Q: The target is the capsid protein of Subterranean clover stunt virus: MAQLRWGRKGVRSQRRKYSRPVAYKPPSSKVVSHVETVLNKKDVTGAEMKPFNDGSRYSMKKIMVSATLTMAPGELLNYLIVKSNSPIANWSSSFSNPSLMVKESVQDTVTILRRGKLESSGTAGKDVTKSFSRFVNLGLGISQTQHLYLIIYSSDAMKITLETRMYIDV

The starting minibinder is: GMREIMEMLKNMIKNADNVFRNQVLELAEKMKQALDGQQIRDVREFIRDYPEELREQLNDALDFVEDELQ

The predicted pose of the binder on its target:
């Protein structure tokens, strides 16, 4: 009998039996999400980084979040990557505008994993392409009842291209 | 190897205002394939004077790579 673990592609193949046992580690999977969306002027919004929407079980060990956007001079974007032990129901009641400080209502359930800022300070009249990439090691993985969020404040309406890479065990 | 990685890092500082998503990803992959633990420490020291936003992202990538090396 082969105990096969699903690979990154979800297609199962029979693992070959060999003459001696070796240390075994289940294969990890990578789920990539690619989203283009519009941020509203002076607004706080969020998105959950979740590999499956169908209740599939998983353990998320690492993530990468990257973003690309075009910024006019003087425009500002603040962001957080957070872990929460409970779902976040309302972004504006949970994170301050514009600084994204964690508000009292969620202080005991939210952990800031990464924080950053993009700011266009370039020459007047020129838009600039800005980007960030943040990698987060989650150790042995987070439980399925925990939630990873990207939280963003934007000073102006902006179009942002987001890519997340979620490294999971199923 | 290490020489290519150092060239990539030097090029990033020349263009720090416009560091693109793919550059950090490409660097992380090359570091994963080429560096050992001492070389990771050397890179951390090399980038200490980099602009904060770039340095933080590079340290994230170095942390990621270091974890892969166990």
């Amino acid at each position: 009998m082969a105990q096969l673990r699903w690979g990154r592609k979800g297609v199962r193949s029979q693992r070959r039996k060999y003459s001696r046992p070796v240390a075994y580690k289940p294969p990890s999977s990578k789920v990539v999400s690619h989203v283009e969306t519009v941020l509203n002027k002076k607004d706080v919004t969020g998105a959950e980084m979740k590999p499956f929407n169908d209740g599939s079980r998983y353990s998320m060990k690492k993530i990468m979040v990257s973003a690309t956007l075009t910024m006019a001079p003087g425009e500002l974007l603040n962001y957080l990557i957070v872990k929460s032990n409970s779902p976040i129901a309302n972004w504006s009641s949970s994170f301050s505008n514009p600084s994204l400080m964690v508000k009292e209502s969620v202080q005991d359930t939210v952990t800031i994993l990464r924080r950053g800022k993009l700011e266009s300070s370039g020459t007047a009249g020129k838009d600039v392409t800005k980007s960030f990439s943040r990698f987060v090691n989650l150790g042995l993985g987070i439980s399925q009842t925990q939630h990873l969020y990207l939280i963003i404040y934007s000073s102006d309406a902006m179009k942002i291209t987001l890519e997340t890479r979620m490294y999971i065990d199923v | 190897g290490m020489r290519e990685i150092m060239e990539m890092l030097k090029n990033m500082i020349k263009n720090a205002d416009n560091v693109f998503r793919n550059q950090v990803l490409e660097l992380a992959e090359k570091m994963k394939q080429a560096l050992d633990g001492q070389q990771i420490r050397d890179v951390r020291e090399f980038i200490r004077d980099y602009p904060e936003e770039l340095r933080e992202q590079l340290n994230d990538a170095l942390d990621f790579v270091e974890d892969e090396l166990q």

A: All structures and binding effects here are computer predictions, not measurements.

Q: Is the candidate with binder change L25→V predicted to bind less well than the start?

A: Yes, less well. In helix 2, L25 rests against the target's M64 and F135. Valine may be too short to reach this hydrophobic patch, though the candidate has no reliable placement to confirm that. The start remains the reference.

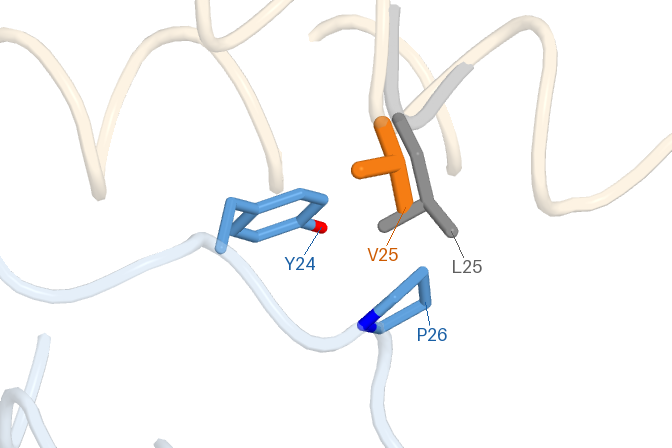
L25→V near target Y24 and P26, with the old binder overlaid on the new pose (old side chain gray, new orange, target residues blue). Dashes in these pictures mark polar contacts in a single prediction; some don't hold up in repeat predictions, and the text doesn't count them.

Q: Would R21→P be expected to bind better or worse than the reference?

A: Far better, and it becomes the reference. In helix 2, arginine makes a salt bridge with target E163 and a backbone hydrogen bond to target S131. Proline instead nestles against target S66 and S131, while binder Q57 gains packing on target S133 and R134. The compact ring may let the binder sit closer.

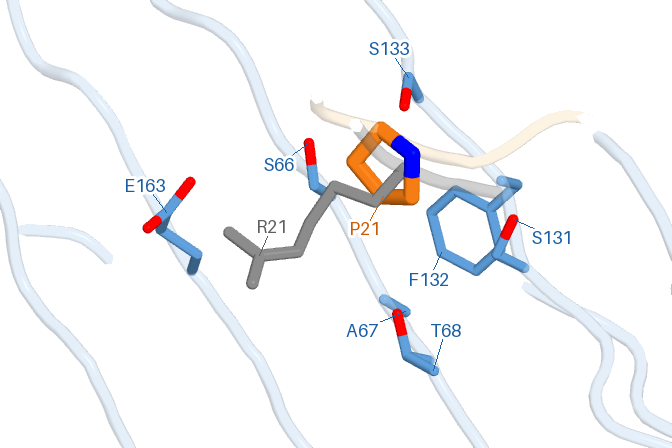
R21→P with target S66, S131 and E163.

Q: Does E56→Q help or hurt predicted binding?

A: It hurts, so E56 stays. Either residue in helix 4 only grazes target R115 and R134. The binder's loop gains contacts with target T129 and S131, but binder E53 loses target K117, and binder Q57 loses its new packing. That shift may matter; position 56's own contacts explain little.

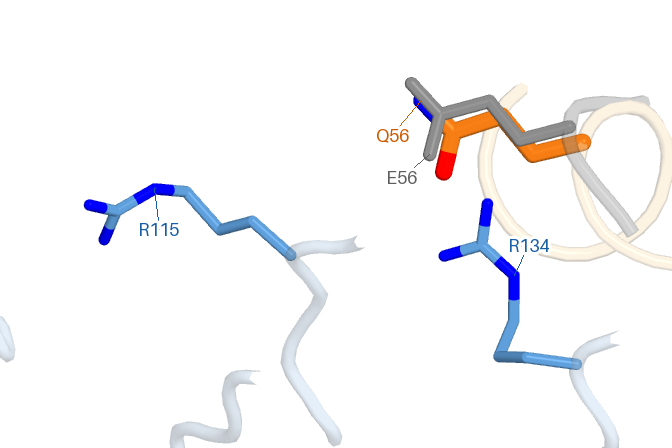
E56→Q with target R115 and R134.

Q: With V24→M, is the binder predicted to become less sticky toward the target?

A: No, much stickier, and this is the new reference. In helix 2, valine touches only target S133 at this stage, whereas methionine also reaches target F135. Its longer, flexible hydrophobic chain probably fills the space better. Binder F64 also gains a backbone hydrogen bond to target K62, though binder E53 loses target K117.

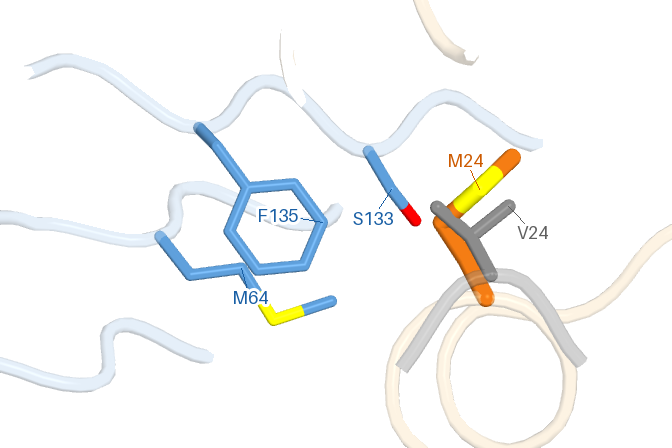
V24→M with target M64, S133 and F135.

Q: Is the target expected to be bound less tightly after F64→I?

A: Yes, far less tightly, so F64 stays. From helix 4, its ring lies against target K62, F135 and Y167. Branched isoleucine probably cannot replace that broad aromatic face, but this candidate's placement is too uncertain to tell.

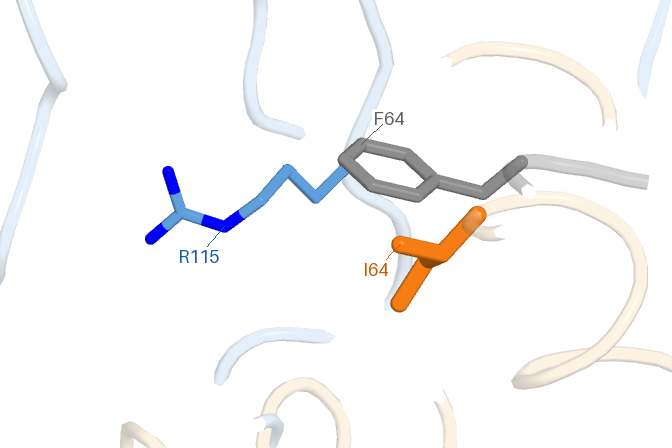
F64→I near target R115, with the old binder overlaid on the new pose.

Q: Is D63→L a favourable change for predicted binding?

A: No, strongly unfavourable, and it is dropped. This helix 4 position keeps its backbone hydrogen bond to target N137. However, binder D67 stops packing against that asparagine, and binder F64 loses its hydrogen bond to target K62. Leucine may unsettle its neighbours.

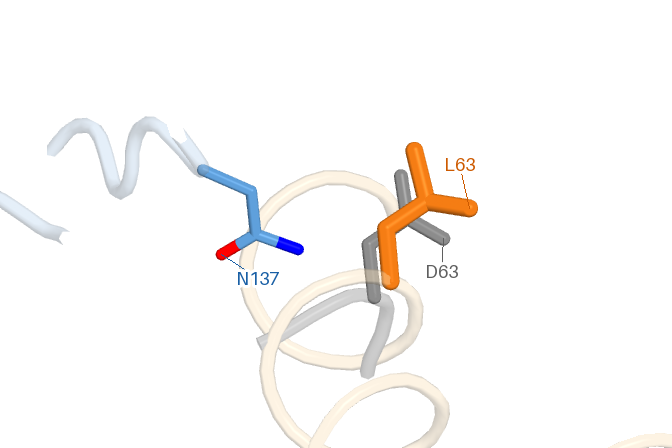
D63→L with target N137.

Q: Does the F64→V candidate bind less well than the reference in the predictions?

A: Yes, far less well, so it is set aside. Valine still touches target K62 and F135, but loses target Y167 and the backbone hydrogen bond to K62. Binder D63 also loses its bond to target N137. Together with isoleucine, this suggests that hydrophobicity without the ring's reach is insufficient.

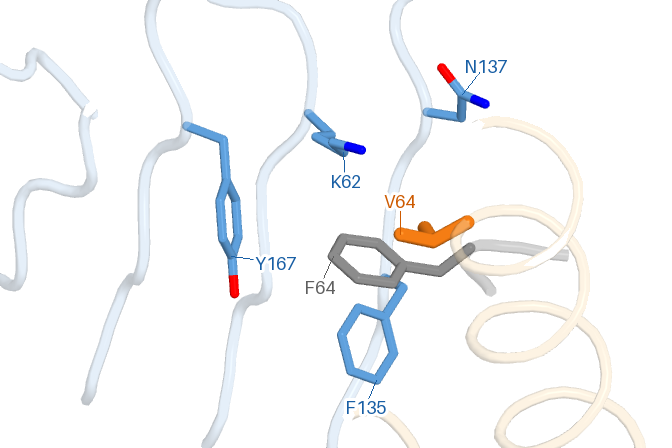
F64→V with target K62, F135, N137 and Y167.

Q: Would modelled binding be better or worse with P21→Y?

A: Far worse, so proline stays. Tyrosine keeps target S66 but trades target S131 for T68, and binder V19 loses its backbone hydrogen bond to target S131. Both tyrosine and arginine trail proline, suggesting that bulk fits poorly here.

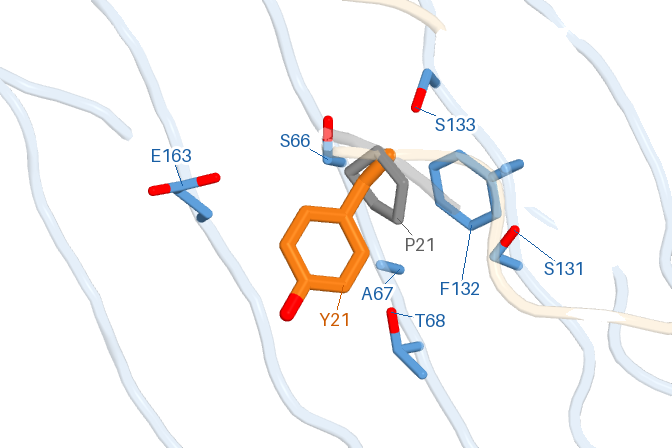
P21→Y with target S66, T68 and S131.

Q: Is D67→Q predicted to help or hurt?

A: It hurts greatly and is not kept. In helix 4, D67 sits against target K62 and N137 and forms a salt bridge with that lysine. Neutral glutamine cannot supply the charge pairing, a plausible cause, although its own contacts cannot be reliably modelled.

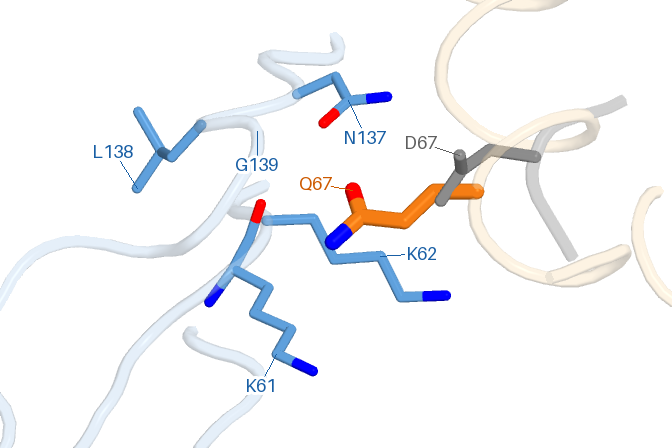
D67→Q with target K61, K62 and N137.

Q: With F20→L, does the modelled binder become less sticky?

A: No, about equally sticky, and the reference stands. In the loop, phenylalanine leans on target T129, while leucine only brushes target T129 and S131. Binder N18 gains hydrogen bonds to both, and binder D17 loses a salt bridge with target K130, so the effects may cancel.

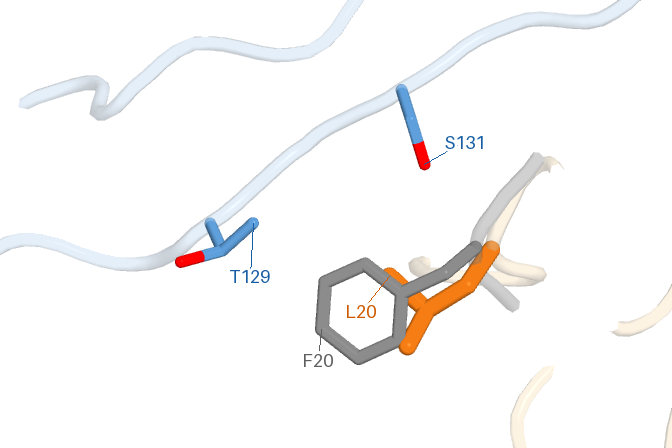
F20→L with target T129 and S131.

Q: Will predicted binding be less tight after L25→R?

A: Yes, far less tight, so leucine remains. Both residues contact target M64 and R165. Arginine adds a salt bridge with target E163, but brings its positive charge close to target R165. Repulsion may outweigh the gain, and binder F64's hydrogen bond and binder D67's packing against target N137 also disappear.

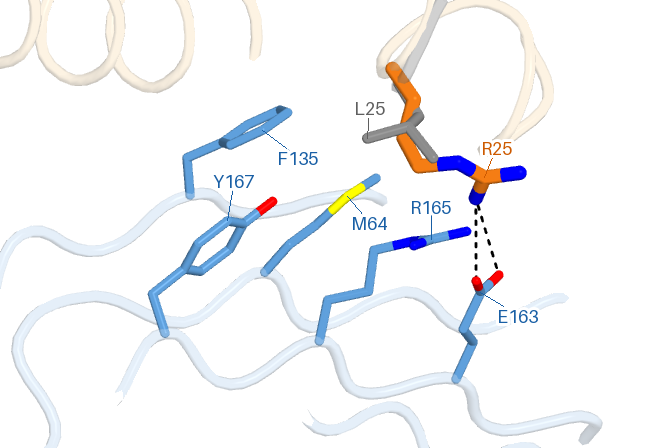
L25→R with target M64, E163 and R165.

Q: Do the predictions count F20→S as favourable for binding?

A: Yes, slightly favourable, and it becomes the reference. Serine gives up the packing against target T129 and only skims target S131 and S133. A small polar residue may suit this loop, but the contacts do not explain the gain.

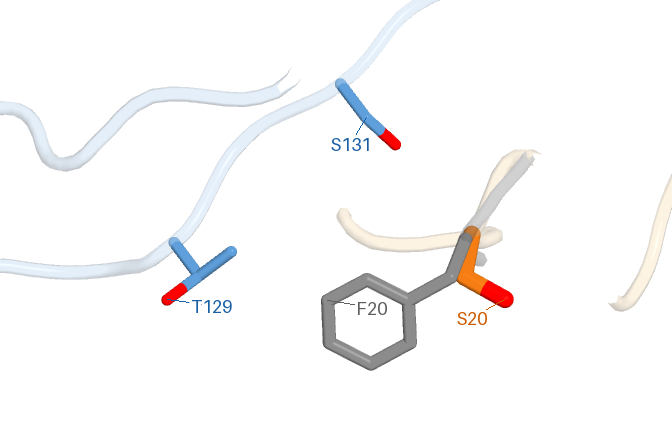
F20→S with target T129 and S131.

Q: Is the E56→Y candidate expected to bind less well than the reference?

A: No, about as well, and E56 is retained. Glutamate lightly touches target R115 and R134, and tyrosine only the latter. Since tyrosine also removes the negative charge, charge loss alone seems unlikely to explain glutamine's poorer result.

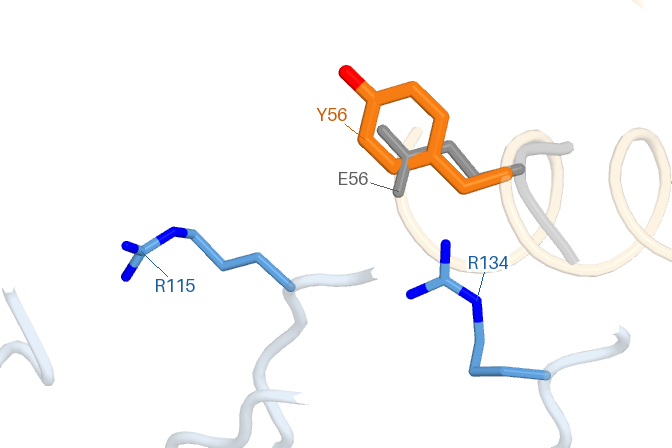
E56→Y with target R115 and R134.

Q: Would N18→D be predicted to bind better or worse?

A: Neither; about the same, so the reference is unchanged. This loop asparagine hardly meets target T129 and K130, and aspartate makes no lasting contact. The added charge apparently finds no steady partner, despite the nearby lysine.

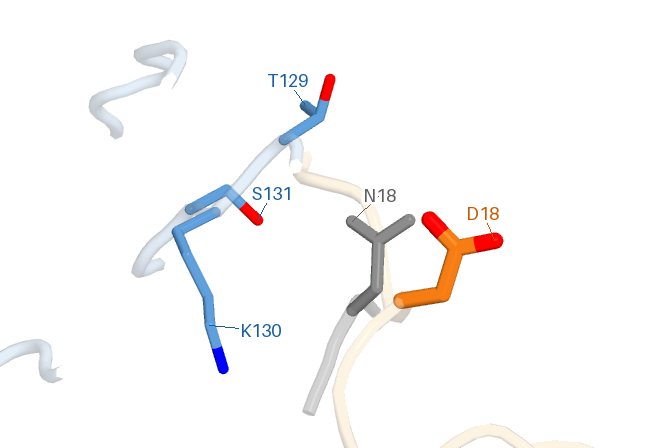
N18→D with target T129, K130 and S131.

Q: Which candidate ranks best overall?

A: The one carrying F20→S, R21→P and V24→M, predicted to bind far better than the start, with a confidently modelled interface: GMREIMEMLKNMIKNADNVSPNQMLELAEKMKQALDGQQIRDVREFIRDYPEELREQLNDALDFVEDELQ

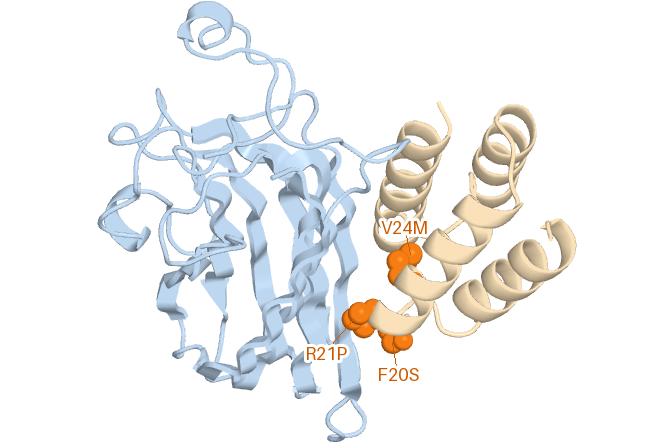
The final complex, with the target pale blue, the binder pale orange, and binder S20, P21 and M24 as orange spheres.

Q: What does this target want from a binder?

A: The predictions favour hydrophobic packing across the target's strands, flanked by acidic residues. In binder helix 2, that means compact P21 against target S66 and S131, long M24 against target S133, and uncharged L25 against target M64 and R165. M24's contact with target F135 is absent from the final model, where binder A28, D60, A61 and aromatic F64 cover that ring.

In binder helix 4, polar Q57 hydrogen bonds to the backbone of target S133. Binder D60 pairs with target R114 and R134, and binder D67 and E68 pair with target K62. Loop positions 18 and 20 appear more tolerant.

The predictions argue against bulk at binder position 21, valine or arginine at 25, glutamine at 56 or 67, leucine at 63, and smaller branched side chains at 64.